The target is an Immunity protein 30 domain-containing protein.

Target sequence: MDSQLVDPYELQLRKALDKVLPDAYESLKTLDQMPIEIGMKVLGVLVNYACESQNITVITLARDAIKKIPLKWLTQYYPEVVNRSIDWADEWQYIRLLEVTREVAPELLKVFIDRGLFSENDEIHETAEYFRSKQS

Starting nanobody, numbered sequentially rather than by an antibody scheme: QVQLQESGGGLVQPGGSLRLSCAASGSISSRTYVGWYRQAPGKQREPVAISFSPDIILYAEPVKGRFTISRDNAQNKVYLQMNSLKPEDTAVYYCWLFFYGEPIQSWGQGTQVTVSS

Structure prediction before any mutation:
Amino acid sequence: MDSQLVDPYELQLRKALDKVLPDAYESLKTLDQMPIEIGMKVLGVLVNYACESQNITVITLARDAIKKIPLKWLTQYYPEVVNRSIDWADEWQYIRLLEVTREVAPELLKVFIDRGLFSENDEIHETAEYFRSKQS
Amino acid sequence: QVQLQESGGGLVQPGGSLRLSCAASGSISSRTYVGWYRQAPGKQREPVAISFSPDIILYAEPVKGRFTISRDNAQNKVYLQMNSLKPEDTAVYYCWLFFYGEPIQSWGQGTQVTVSS
């Protein structure tokens, strides 16, 4: 009976995506067929949710949604979208960025770790060093 | 695969300057991160300067204001201008390219920079 109810956090995510592209949540597997600027805005919404500081349920839903995007398109545009969508000086967004990158675009992880090594924010620099030490 | 060759290293006195060059065997584009890393004896290889885009160029704190990364995509070259050199800049310097749409990265073989009186 309750299996037909939409998760409130999934509904929140769907509504945010709909503002950019109607039914975007259902179209993620074919995002590479959309105009590039629309696809990048959709990914930007997902990245913002995937990098939230506290709400693990919406974070997880956003990261799972990113995984539906065709990998070649994702890898191609993820760096530019992330650069515009997060605050690289905010230690919580940076930590979350490294987590989601490890999960959905691991070949970019080293570059984003190295970017944090340039930060004057001690927490970001320490986070980057920690992630760097865990790479083989 | 793109091959990288550094040049321009050598021995220089403190306060001196060097310009490192990196020749790439393949095309460098607007979708290529370019950078320089260095490895001092007994230390980990560390990033020195990375250009993520024309507007996002980051430098390690010890080299800010002294080093400048640049590139010439038409000639497939990357440069590092090093001014006001200090003994602590002594290291092997590596050119690095990352073609993030592939993704593929490439490393040079390294060029020695020694700053000593």

None of these binders has been made or assayed; all structures and binding effects are predictions.

## Round 1: Y100W

On my reading, Y100W is a predicted loss for binding. In the starting design, Y100 in the binder's CDR3 loop rests against target P79. With tryptophan there, the binder cannot be placed reliably on the target, so its new contacts are unknown. The larger ring may not fit the available space.

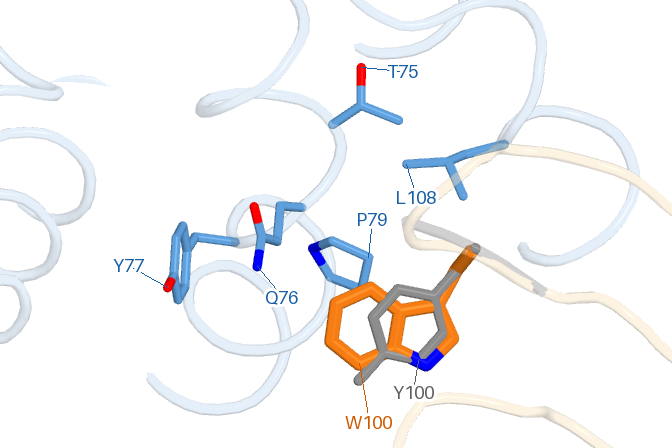
Y100W is shown near target Q76, P79 and L108, with the old side chain gray, the new one orange and target residues blue. Each close-up shows one of several predicted models, with close polar atoms joined by dashes; the text goes by what most predictions agree on, which may be fewer bonds.

## Round 2: W96L

The computed verdict on W96L is reduced binding relative to the starting design. W96, also in CDR3, lies against target V111, whereas the leucine variant has no dependable binding geometry. Leucine is still hydrophobic, which suggests that the size or flat shape of tryptophan matters here.

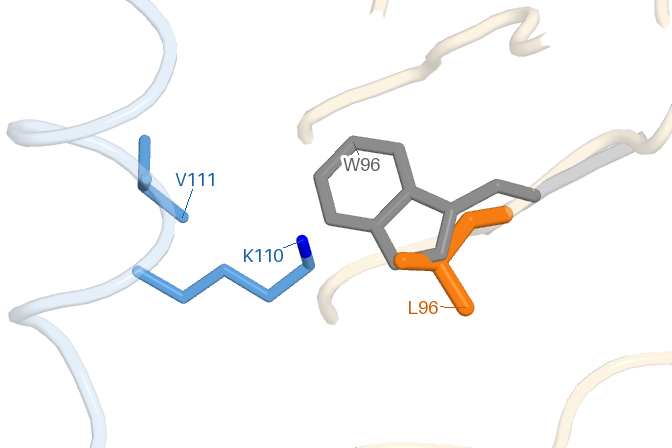
W96L is shown beside target K110 and V111.

## Round 3: F98W and P103G

With F98W and P103G, predicted binding weakens. In the starting CDR3, F98 meets target L108 and V111, while P103 meets target T75 and E107. The variant's placement is uncertain. Added bulk at 98, a more flexible backbone at 103, or both could be responsible.

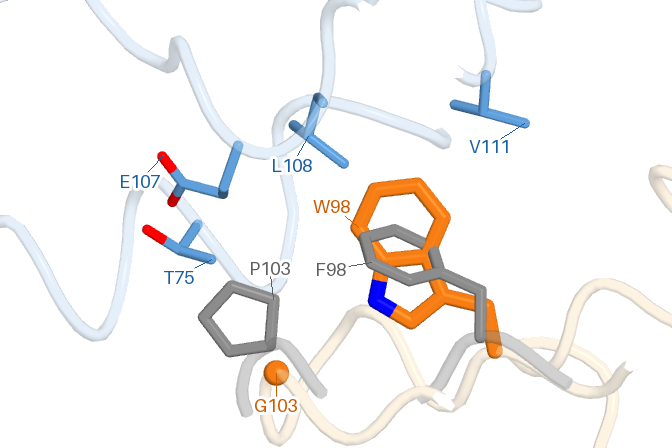
F98W and P103G are shown with target T75, E107, L108 and V111.

## Round 4: R31K and I56L

Taken together, R31K and I56L are essentially neutral for predicted binding. R31 in CDR1 lies against target Q76 and hydrogen-bonds to its backbone, whereas lysine only grazes target Q76 and Y77. At CDR2 position 56, either side chain just brushes target N83 and R115.

Elsewhere, binder Q44 gains a hydrogen bond to target R132, and binder P103 loses contact with target T75. These changes may offset one another, and neither mutation is kept.

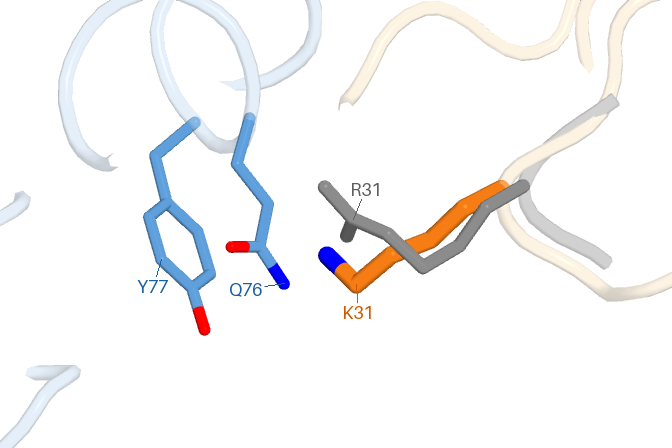
R31K is shown beside target Q76 and Y77.

## Round 5: Y100Q

For Y100Q, the predicted verdict is weaker binding than the starting design. Glutamine replaces the CDR3 ring that meets target P79, and no trustworthy complex emerges. Aromatic rings often stack well against proline, and a flexible polar amide is probably a poor substitute.

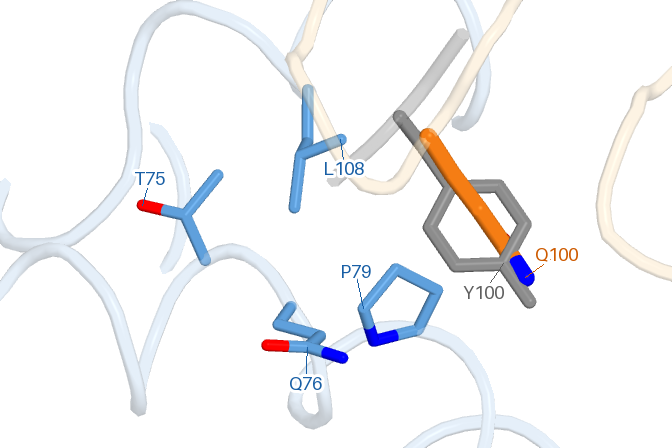
Y100Q is shown with target T75, Q76, P79 and L108.

## Round 6: Y100R

With Y100R, modelled binding declines. Arginine puts a long, positively charged side chain where tyrosine meets target P79, and the binder's position becomes uncertain. Its flat guanidinium group apparently cannot stand in for the ring.

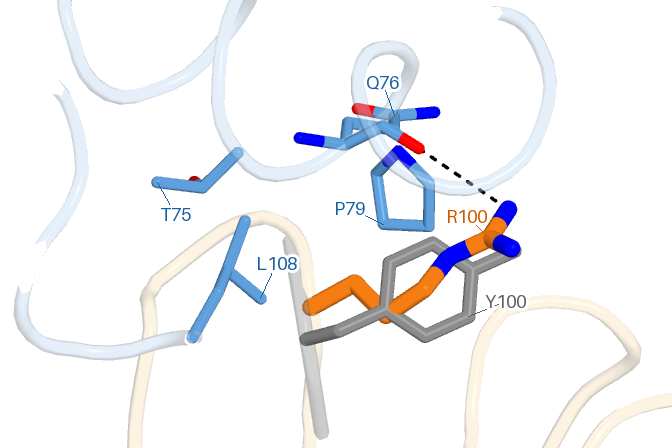
Y100R is drawn near target T75, Q76, P79 and L108.

## Round 7: L58V

I read L58V as a loss for predicted binding. L58 in CDR2 sits against target R115 and F118, but the valine variant cannot be positioned with confidence. Valine is shorter and branches closer to the backbone, so it may fail to reach this patch.

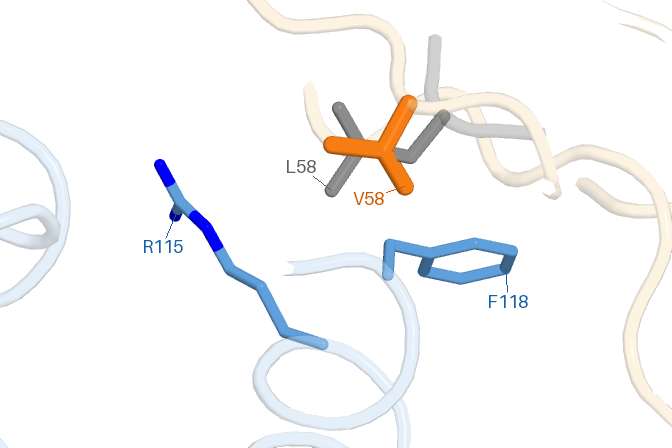
L58V is shown beside target R115 and F118.

## Round 8: F98G

The verdict on F98G is a drop in computed binding. Glycine removes the CDR3 side chain that covers target L108 and V111, leaving no well-defined complex. Lost hydrophobic contact and a looser loop are both plausible causes.

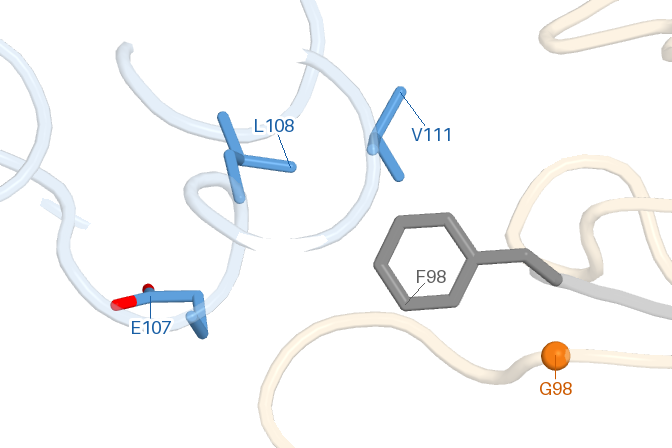
F98G is shown with target E107, L108 and V111.

## Round 9: F98W

With F98W alone, predicted binding falls below that of the starting design. Phenylalanine's fit against target L108 and V111 gives way to an uncertain arrangement, even without the P103G of round 3. Since both enlarging and removing the ring are unfavorable, this site seems to suit a side chain of about phenylalanine's size.

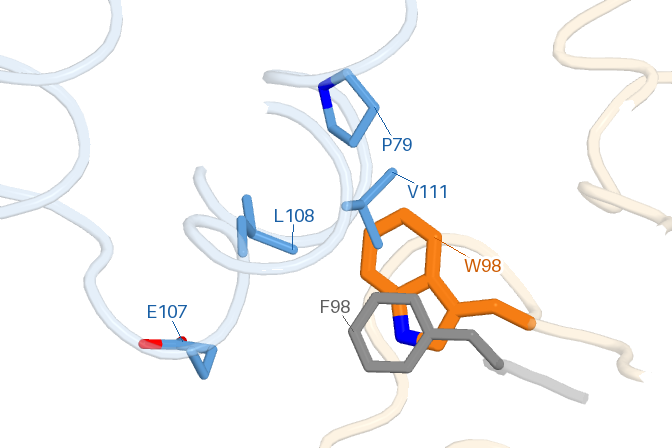
F98W is drawn among target P79, E107, L108 and V111.

## Round 10: Y59I and F98W

In combination, Y59I and F98W amount to a predicted loss for binding. Y59 in CDR2 only skims target F118, while binder F98 sits against target L108 and V111. Neither replacement can be located reliably. F98W is unfavorable alone and Y59I does not rescue it, but the separate effect of Y59I is unknown.

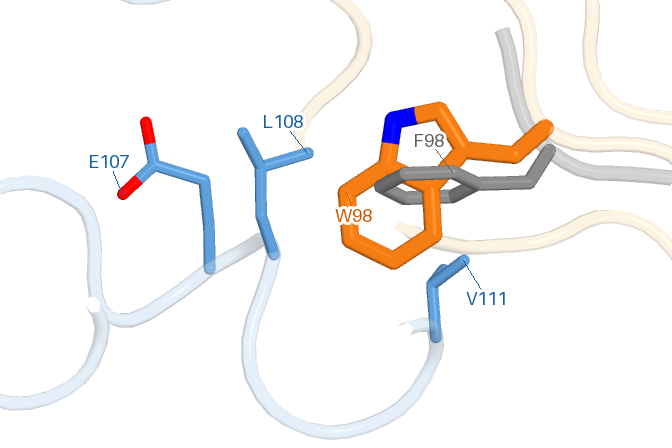
F98W is shown beside target E107, L108 and V111.

## Round 11: F52W and Y100I

The modelled verdict on F52W with Y100I is reduced binding. F52 in CDR2 contacts target V111 and R115, and binder Y100 contacts target P79. The variant lacks a reliable placement. Crowding at 52 or loss of the ring at 100 could account for this, and the round cannot separate them.

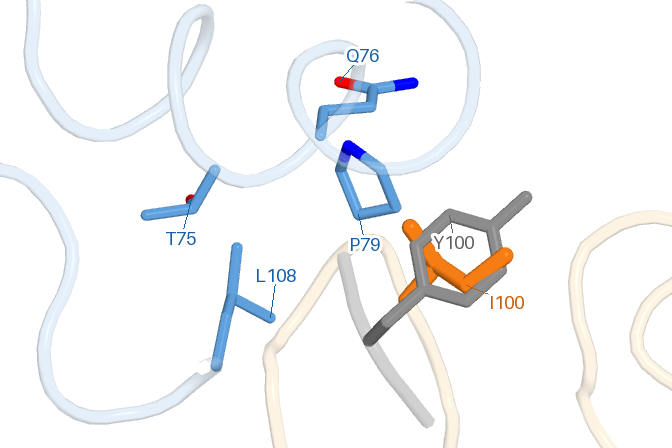
Y100I is shown with target T75, Q76, P79 and L108.

## Round 12: Y100N

With Y100N, binding is expected to weaken. Asparagine is short and polar, probably offering target P79 less surface than tyrosine does, although the complex is too uncertain to show this. Alongside the tryptophan, glutamine and arginine variants, it points to a preference for tyrosine's particular size and shape.

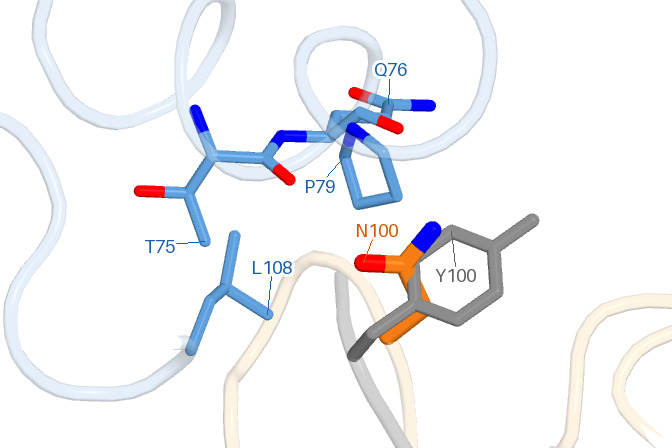
Y100N is overlaid on the earlier design's pose, near target T75, Q76, P79 and L108.

## Round 13: Y33E and L58H

As a pair, Y33E and L58H represent a loss for computed binding. Y33 in CDR1 rests on target V111, and binder L58 on target R115 and F118. The variant's contacts cannot be established. Both mutations bring more polar groups to largely nonpolar contacts, which may be costly to bury. The starting design remains the best design so far.

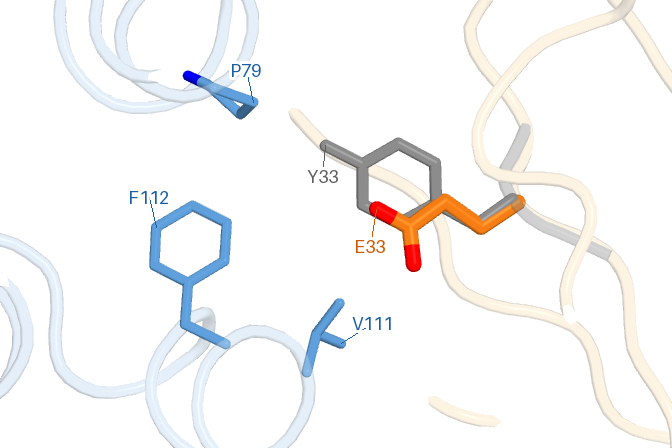
Y33E is overlaid on the earlier design's pose, near target P79, V111 and F112.

## Round 14: P103L

The predicted verdict on P103L is improved binding. Leucine at this CDR3 position preserves proline's contacts with target T75 and E107 and also reaches target L108. The longer side chain probably buries more nonpolar surface, although freeing the backbone from proline's constraint could also help. P103L is carried forward.

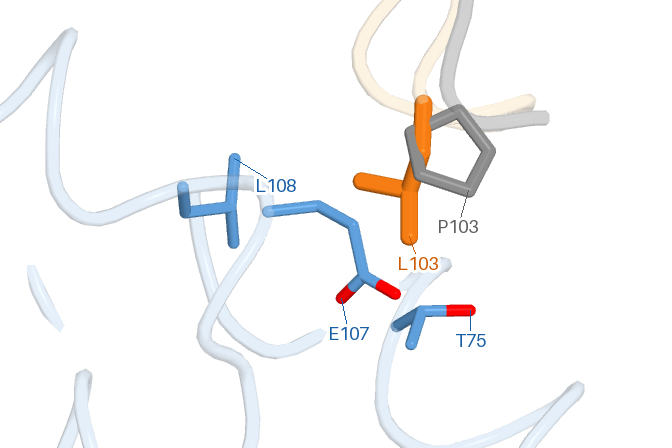
P103L is shown with target T75, E107 and L108.

## Round 15: Q105E

With Q105E, predicted binding improves greatly over the best design so far. Q105 in CDR3 has no persistent partner on the target, whereas glutamate forms a salt bridge with target K110. Glutamine and glutamate are nearly the same size, so the gain most likely comes from the complementary charge. Q105E is kept alongside P103L.

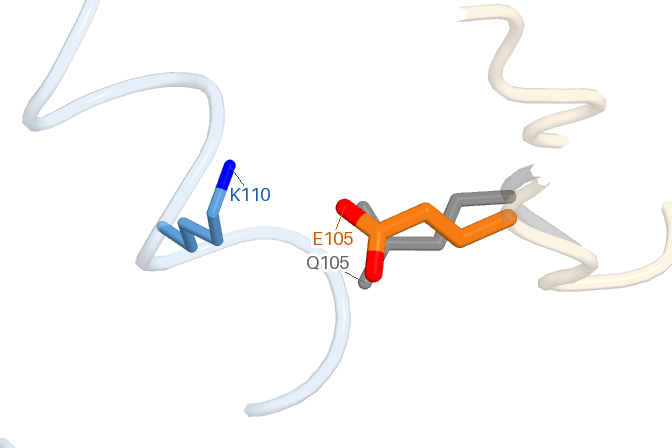
Q105E is shown beside target K110.

## Round 16: R31F and Y33F

I read R31F and Y33F together as a predicted gain for binding. In CDR1, F31 trades arginine's hydrogen bond to the backbone of target Q76 for close contact with target Q76 and Y77. F33 keeps tyrosine's contact with target V111 and also meets target P79. Elsewhere, binder I56 settles against target N83 and binder Y100 against target Q76, while binder F98 loses contact with target V111.

Nonpolar rings appear to suit this surface, though neither mutation can be credited separately. Both join P103L and Q105E in the best design so far.

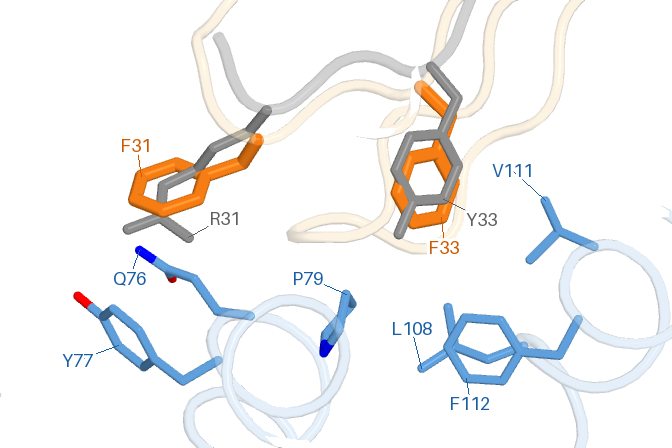
R31F and Y33F are shown near target Q76, Y77, P79 and V111.

## Round 17: L58M and Y100K

The verdict on L58M with Y100K is lower predicted binding than the best design so far. Methionine in CDR2 retains leucine's contacts with target R115 and F118. Lysine in CDR3 still meets target P79 but gives up tyrosine's contact with target Q76, while binder Y37 gains a hydrogen bond to target K110.

Losing the tyrosine is a plausible cause, given the earlier rounds, but a cost from L58M cannot be excluded. Neither mutation is kept.

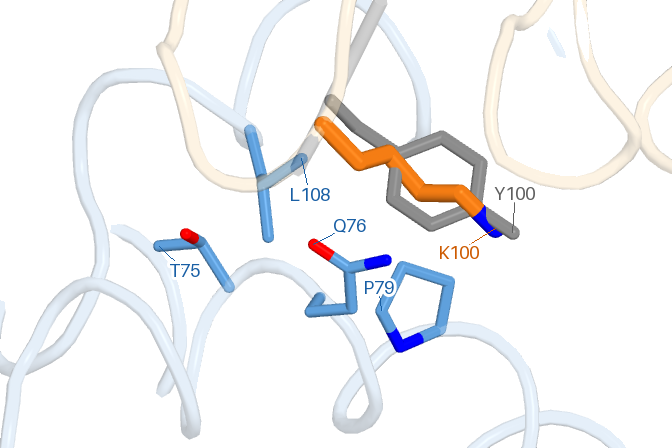
Y100K is shown with target T75, Q76, P79 and L108.

## The resulting design

The best design overall carries R31F, Y33F, P103L and Q105E. It has a confidently modelled interface and is predicted to bind far better than the starting nanobody.

Final sequence: QVQLQESGGGLVQPGGSLRLSCAASGSISSFTFVGWYRQAPGKQREPVAISFSPDIILYAEPVKGRFTISRDNAQNKVYLQMNSLKPEDTAVYYCWLFFYGELIESWGQGTQVTVSS

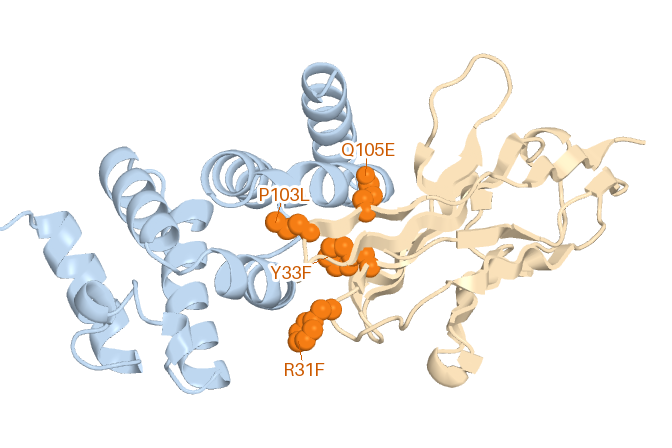
The whole final complex is shown with the target pale blue, the binder pale orange and the side chains that differ from the start as orange spheres.

## What this target wants from a binder

The predictions favor a largely aromatic and hydrophobic surface laid across the target's helices. Around target Q76, Y77, P79, L108 and V111, that means tryptophan at binder position 96, phenylalanine at 98, tyrosine at 100 and, as a pair, phenylalanines at 31 and 33. Leucine is favored at 103, beside target T75 and E107, and at 58, against target R115 and F118. The largest predicted gain comes from a negative charge at 105, opposite target K110.

Binder P47, I50 and A60 also gather around target F118, and binder F52 meets target V111 and R115. In the framework, Y37 hydrogen-bonds to target D114 and K64 forms a salt bridge with target E120. These contacts persist from the starting design, although no round isolates their value.

The predictions argue against enlarging the rings at 98 or 100 to tryptophan, shrinking the side chains at 58, 96 or 98, and replacing Y100 with a flexible polar or charged residue. They favor preserving these close fits while adding nonpolar contact and complementary charge around them.